Antibody Fv variants against Pseudomonas BamE

The target was the beta-barrel assembly machine subunit BamE from Pseudomonas.

Target sequence: MIKQSLAFAALLATLGGCATNPENPVDYVTYRHEPLVEQVKIGMTKEQALALGGPASSEMGRTVYPGSCNNYVLNHDGKEQPYYVAFDANDRVQDKGFLTCKEMETNERTKNKL

Starting Fv, numbered sequentially along each chain (residues prefixed H: for heavy and L: for light, with target residues unprefixed): VH: QVQLQESGPGLVKPSETLSLTCTVSGGSVLSEGYYWGWIRQPPGKGLEWIGSIDDDREIFYNPSLKSRVTISVDTSKNQFSLKMNSMTAADTAVYYCARQRSGYDPIFRTYSASEISYWGQGTLVTVSS VL: QSALTQPPSVSGAPGQRVAISCTGSSANVELSNYVHWYQQLPRTAPKLLIYGSSNRASGVPDRFSGSQSGTSASLVITGLQPEDEADYFCQSVLRLSGHTVFGTGTKVTVL

The predicted pose of the binder on its target:
Amino acid sequence: MIKQSLAFAALLATLGGCATNPENPVDYVTYRHEPLVEQVKIGMTKEQALALGGPASSEMGRTVYPGSCNNYVLNHDGKEQPYYVAFDANDRVQDKGFLTCKEMETNERTKNKL
Amino acid sequence: QVQLQESGPGLVKPSETLSLTCTVSGGSVLSEGYYWGWIRQPPGKGLEWIGSIDDDREIFYNPSLKSRVTISVDTSKNQFSLKMNSMTAADTAVYYCARQRSGYDPIFRTYSASEISYWGQGTLVTVSS
Amino acid sequence: QSALTQPPSVSGAPGQRVAISCTGSSANVELSNYVHWYQQLPRTAPKLLIYGSSNRASGVPDRFSGSQSGTSASLVITGLQPEDEADYFCQSVLRLSGHTVFGTGTKVTVL
């Protein structure tokens, strides 16, 4: 039970943490016209990001760096994909990508140890 | 055993903010493996989930209500709270606080909210002039 | 968000069997594999009956049983008793968003 979850999480963290491009090219092509993917830019305010992407599915505080993180579920023709938008302490978009906030936090934790 | 009790006003004027608090006894709010949430039921109608907070302080909201809703926790008082802005007559309902178990989903190999094992008694909130 | 559809009402005489269906909507978001059931007596809070699709909660008589196949679930009451007259709700959680959803509710009437 937990072993399979850890293996899956470790694989995602390895792919996202080790690559210079954390977004999977297949995931980008499928979702490239989603407002969160195409229009939300680093440095935007949280208010601007919410206006473009709508309400988050959930939100949480960040633990490695100050700020917050919003979880979204993208949907293209019924095919669902997690997507996060991370904000800095000033509520500006600092990062985004095809992971959940918790997976992003794991990657930040792993990079911080190295 | 765990008990949940809602408290707050029974009458709210239109356009005002509802503020409800759930006091937890027999257990700790944000204890590992649980979600803490709010559900409402208009008289004679069905149940509507409003939102929840898990033991990692991730907050989940019903998208249709998200713009008006804030959920918060005060661990020093062993309470969690709901604020809902811009109340209208359509918001008249019995409001329940609840504790929901975190369950493992073996298909997706993740933990998520599951069944609600403890409900508060509910408090009727009427929105009227 | 996906809704769970239940029949508005079912009825039976004492001793009979009734079944309540809970079916996921045709929305693009799949529900989790687990469906839970609650009994709500008049003017009271809901009470957990069945969790994990088929497990009875503590103190629930064995005449209540649950099952699930695909995106459809069923609550069965055998040997219907007058005290079983209540509203019954199914509940699940949307897979990726983590949002809790309830069924539309079923009134069980004992004739």

All structures and binding outcomes described here were predicted computationally, and none was measured.

The variant H:F60Y/H:S102L was predicted to bind more weakly than the starting design. H:Phe60 in CDR-H2 had packed against target Ser58, whereas H:Ser102 in CDR-H3 made no persistent contact. The variant could not be placed reliably, so the effects of the added hydroxyl and the bulkier leucine remained unresolved.

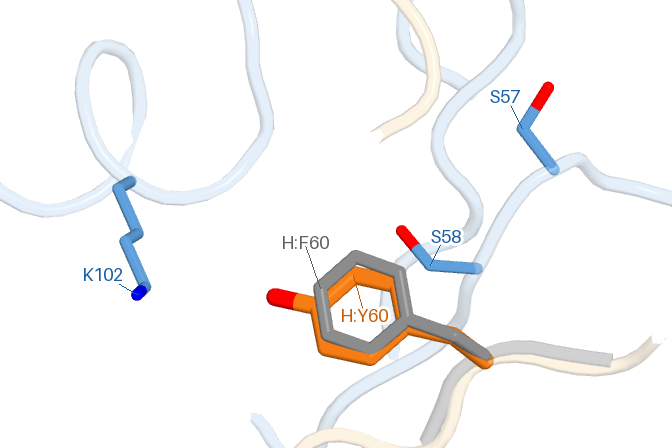
H:F60Y overlaid on the parent's pose near Ser57, Ser58 and Lys102, with the old side chain gray, the new one orange and target residues blue. The close-ups each come from a single predicted structure, whose polar contacts are dashed; some don't hold up in repeat predictions, and the text doesn't count them.

Computed binding went down with H:E58T/L:R95H. H:Glu58 had hydrogen-bonded to Ser58 and Asn71, packed against Ser58 and Met60, and formed a salt bridge with Lys102, while L:Arg95 in CDR-L3 only grazed Glu80. A short, neutral threonine probably could not sustain that network, although the variant's pose was uncertain and neither replacement was tested alone.

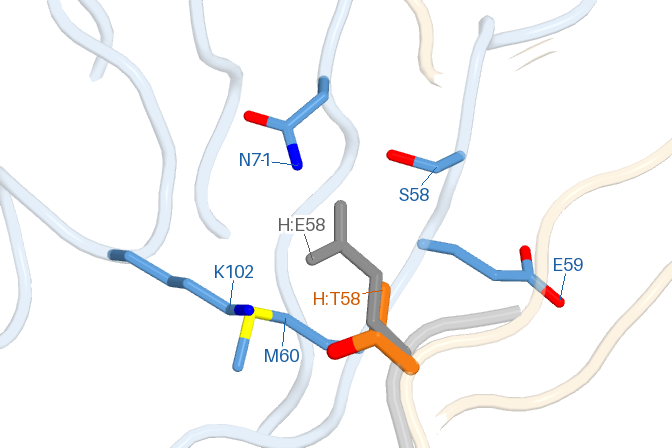
H:E58T overlaid on the parent's pose, with Ser58, Glu59, Met60, Asn71 and Lys102.

The single replacement L:V93I was predicted to impair binding. L:Val93 in CDR-L3 had no persistent contact with the target, and the isoleucine variant yielded no dependable pose. The contacts did not explain the result.

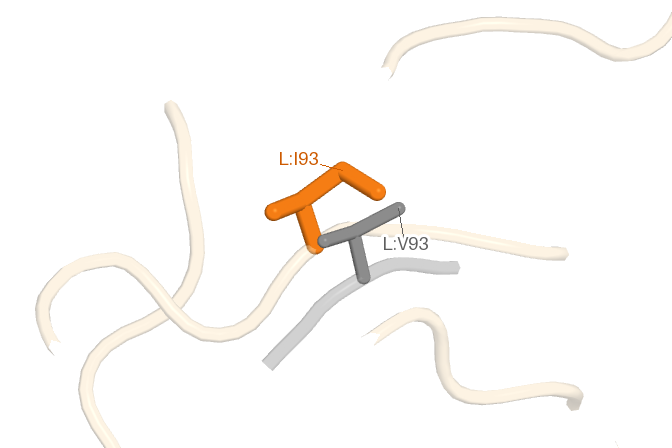
L:V93I, with no target residue near enough to be drawn.

With L:L96F, the modelled interface improved greatly. L:Leu96 in CDR-L3 had packed against Val73 and Glu80, and phenylalanine kept these contacts while also reaching Pro82. The broader ring probably covered this largely nonpolar patch more fully. Elsewhere, H:Tyr61 gained a backbone-to-backbone hydrogen bond with Ser57 and a hydrogen bond to Glu59. This variant became the parent.

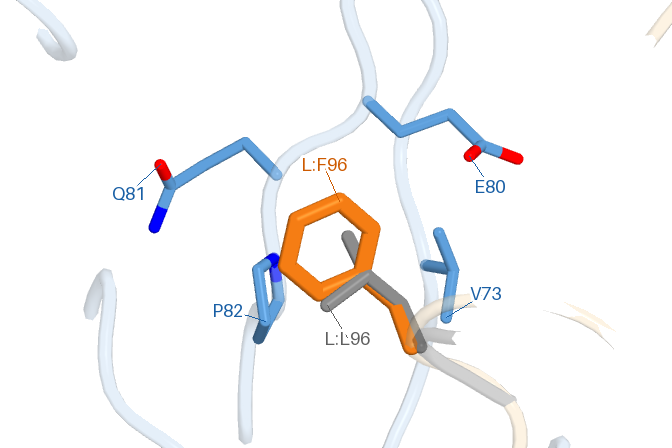
L:L96F beside Val73, Glu80, Gln81 and Pro82.

H:Y35H/H:D56S was predicted to bind much more tightly. Neither residue at H:35 in CDR-H1 made steady contact with the target. In CDR-H2, H:Asp56 had packed against Lys102 and formed a salt bridge with it, whereas serine made a hydrogen bond. Because H:Asp54 and H:Glu58 had also engaged this lysine in the starting design, a neutral partner may have eased the crowding of negative charges, though an indirect contribution from histidine remained possible. L:Glu30 also came close to the like-charged Glu80. Both replacements were carried forward.

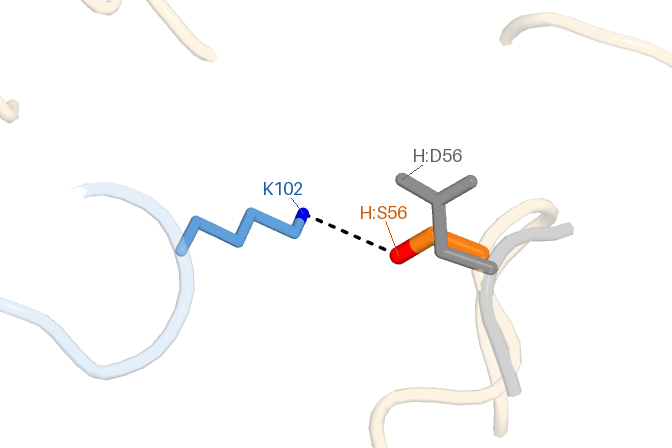
H:D56S beside Lys102.

Computed binding fell sharply with H:S56A/L:S97T. Alanine, lacking the hydroxyl that had bonded to Lys102, only brushed Lys102 and Met60. In CDR-L3, threonine packed against Ser57 and Val73, which L:Ser97 had merely grazed. The pose shifted, and L:Asn28 lost its backbone hydrogen bond to Asn75. Either the missing hydroxyl or the added bulk could have been responsible.

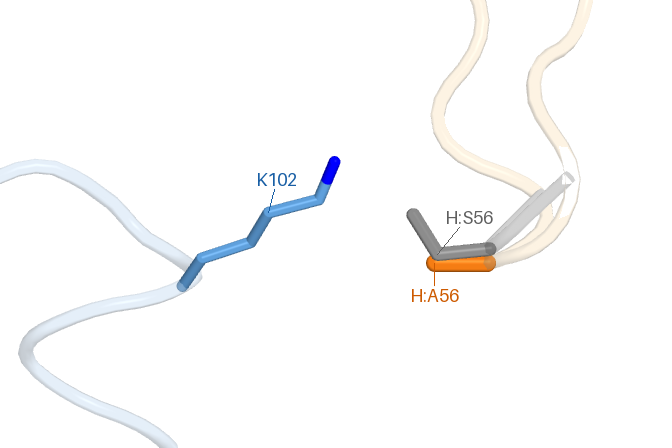
H:S56A beside Lys102.

H:I59A/L:F96Y was predicted to destabilize the complex markedly. Alanine at H:59 in CDR-H2 preserved the backbone pairing with target Glu59, and L:Tyr96 packed against Val73, Glu80 and Pro82, but the bond from L:Asn28 to Asn75 was lost. The retained contacts offered little explanation. A hydroxyl might have been unwelcome near Glu80 and the nonpolar patch, or the smaller alanine might have supported its loop less well.

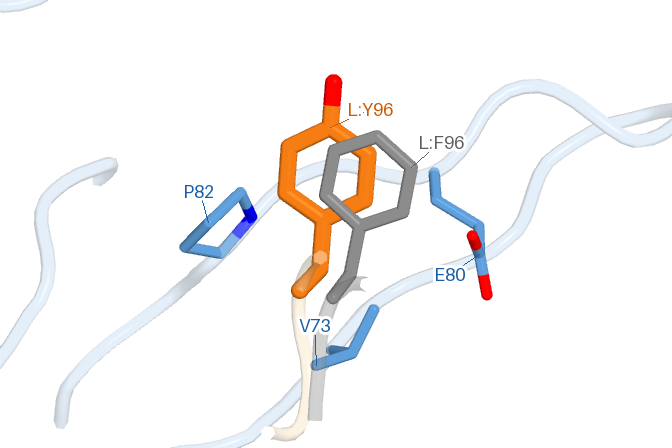
L:F96Y beside Val73, Glu80 and Pro82.

The modelled interface deteriorated substantially with H:F60W/L:S97N. Tryptophan packed against Ser58 as phenylalanine had, and asparagine packed against Ser57. However, the pose moved, H:Glu58 stopped packing against Lys102, the L:Asn28 bond to Asn75 disappeared, and L:Glu30 drew away from Glu80. One or both of the larger side chains may have displaced the Fv.

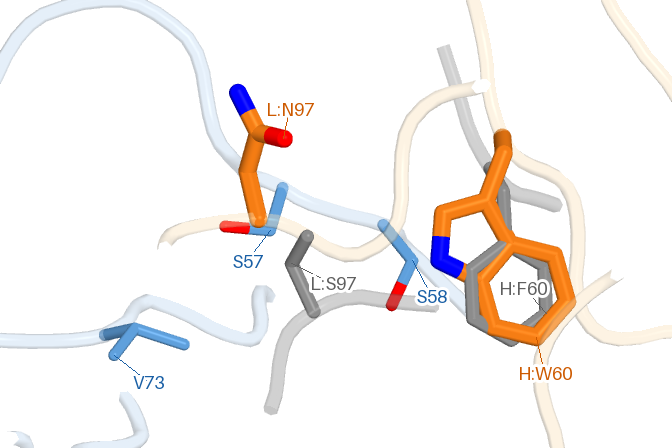
H:F60W and L:S97N beside Ser57, Ser58 and Val73.

H:S56D/L:H99S was predicted to bind far more weakly. Aspartate restored the packing and salt bridge with Lys102. L:His99 in CDR-L3 had packed against Ser57 and hydrogen-bonded to its backbone, whereas the shorter serine made no lasting contact. L:Asn28 again lost its bond to Asn75, and L:Glu30 moved away from Glu80. Both the lost histidine contacts and the returning negative charge were plausible causes.

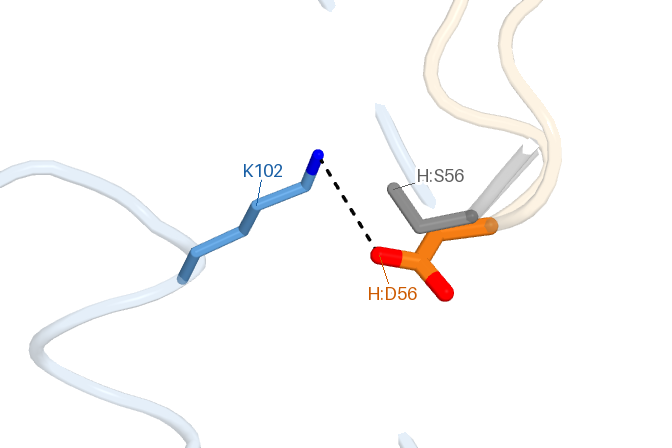
H:S56D beside Lys102.

H:Y61W/L:N28F left computed binding essentially unchanged, and the parent was retained. Tryptophan in CDR-H2 gave up the tyrosine's hydrogen bond to Glu59 but packed against both Ser58 and Glu59. Phenylalanine in CDR-L1 made no steady contact, and the backbone bond to Asn75 vanished. The wider packing may have offset these losses, or neither bond may have contributed much.

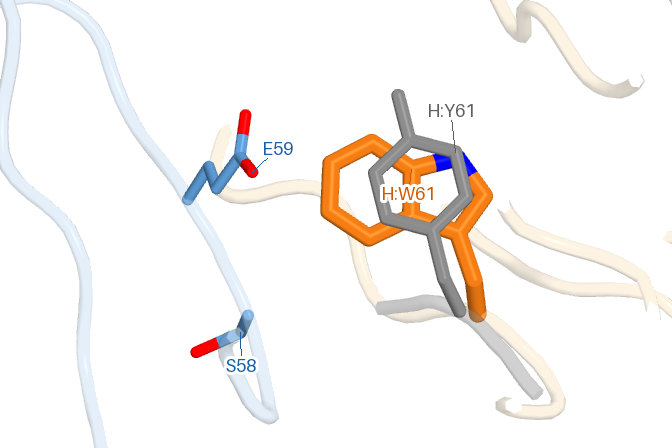
H:Y61W beside Ser58 and Glu59.

H:P106Y/L:S97I was predicted to impair binding. H:Pro106 in CDR-H3 had only skimmed Glu103, whereas tyrosine packed against Lys102, and isoleucine packed against Ser57 and Val73. The added contact therefore brought no net benefit. Like threonine and asparagine, isoleucine may have been too large for L:97, although removing proline could also have loosened CDR-H3.

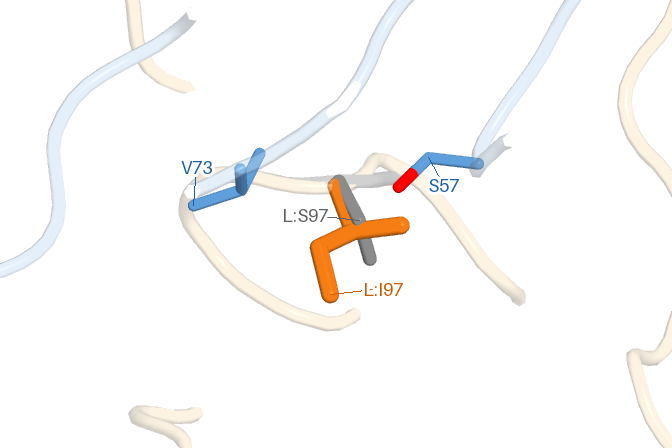
L:S97I beside Ser57 and Val73.

Computed binding went down steeply with the double reversion H:S56D/L:F96L. Aspartate regained its salt bridge with Lys102, leucine packed against Val73 and Glu80, and the L:Asn28 bond to Asn75 was lost. Since H:His35 was still present, the histidine evidently could not sustain the earlier gains by itself.

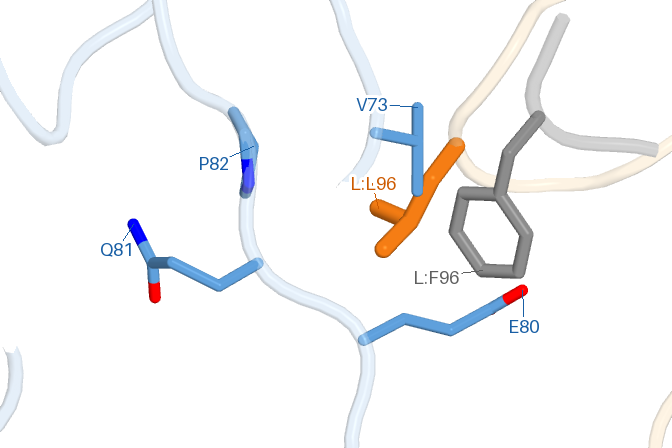
L:F96L beside Val73, Glu80, Gln81 and Pro82.

L:E30Y was predicted to bind more weakly than the parent. L:Glu30 in CDR-L1 had lain near the like-charged Glu80, and tyrosine removed this apparent repulsion. It made no steady contact of its own, however, and L:Asn28 lost its bond to Asn75. The glutamate may have helped position CDR-L1 despite its charge.

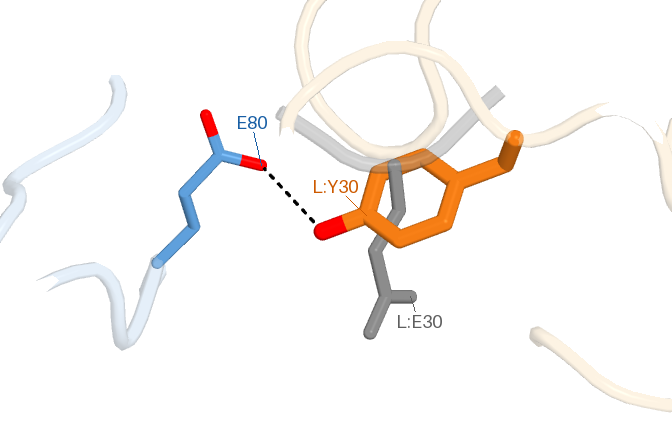
L:E30Y near Glu80, with the parent overlaid on the variant's pose.

The modelled interface deteriorated with H:S56E/H:Y61W. Glutamate exchanged the serine's hydrogen bond for packing and a salt bridge with Lys102, while tryptophan packed against Glu59 without the tyrosine's hydrogen bond. Because H:Trp61 had been tolerated in another pairing, the extra acid at H:56 was the likelier cause, though it was not isolated.

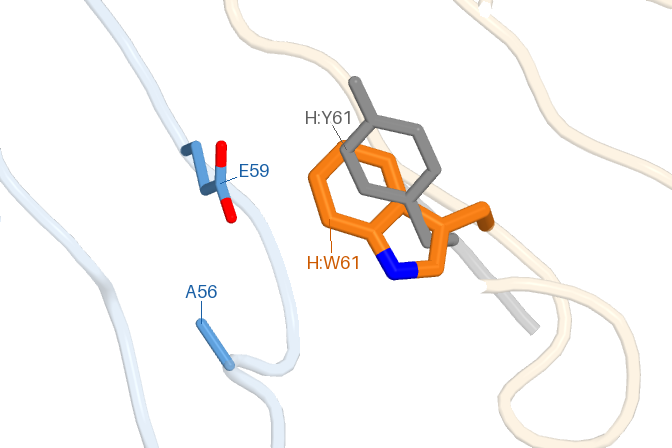
H:Y61W beside Ala56 and Glu59.

H:I59Y/L:R95S was predicted to improve binding. Tyrosine kept the backbone pairing with Glu59, and neither arginine nor serine at L:95 made steady contact. H:Glu58 ceased packing against Lys102, as did H:Tyr61 against Glu59. These contacts did not account for the gain, and both replacements were carried forward.

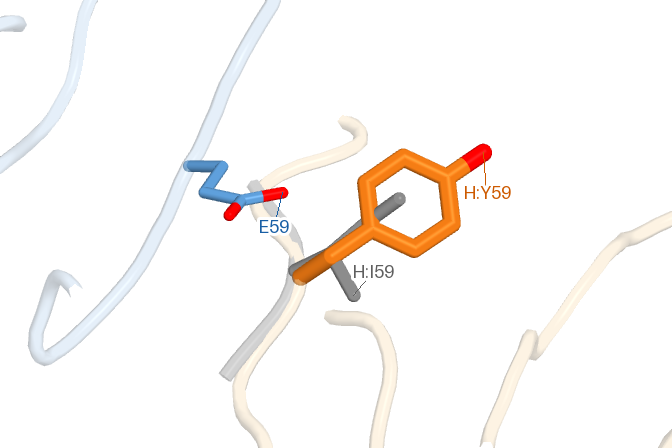
H:I59Y beside Glu59.

This variant, H:Y35H/H:D56S/H:I59Y/L:R95S/L:L96F relative to the start, was the best overall. Its interface was modelled with confidence, and it was predicted to bind much more tightly than the starting design.

Final sequence: VH: QVQLQESGPGLVKPSETLSLTCTVSGGSVLSEGYHWGWIRQPPGKGLEWIGSIDDSREYFYNPSLKSRVTISVDTSKNQFSLKMNSMTAADTAVYYCARQRSGYDPIFRTYSASEISYWGQGTLVTVSS VL: QSALTQPPSVSGAPGQRVAISCTGSSANVELSNYVHWYQQLPRTAPKLLIYGSSNRASGVPDRFSGSQSGTSASLVITGLQPEDEADYFCQSVLSFSGHTVFGTGTKVTVL

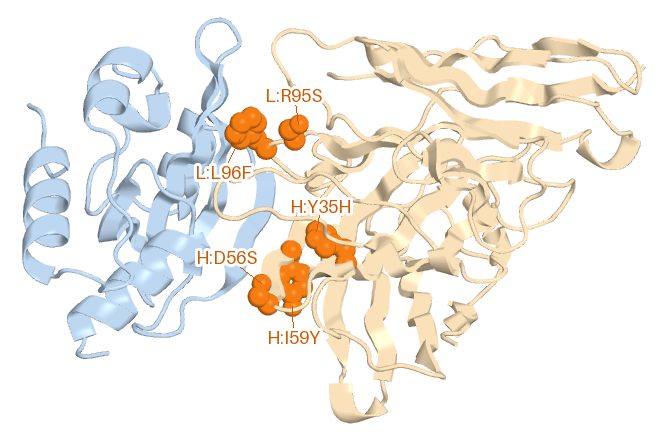
The final complex, with the target pale blue, the binder pale orange and side chains differing from the start shown as orange spheres.

Overall, the predictions favored phenylalanine at L:96 against Val73, Glu80 and Pro82, the only gain traced to a single replacement. Around Lys102, they favored acids at H:54 and H:58 with a small, neutral hydrogen-bonding residue at H:56. The target strand spanning Ser57 to Met60 was held by L:His99, H:Glu58, the H:Phe60 ring, the backbone of H:Tyr59 and a salt bridge from framework H:Lys66 to Glu59. In the final model, H:Arg109 also formed a salt bridge with Glu103, and L:Asn28 and L:Glu30 made backbone hydrogen bonds to Asn75 and Glu80, respectively.

The predictions disfavored isoleucine at L:93 and tyrosine at L:30. On the less certain evidence of paired replacements, they also argued against an acid or alanine at H:56, larger side chains at H:60 or L:97, tyrosine at L:96 or H:106, and shorter ones at H:58, H:59 or L:99.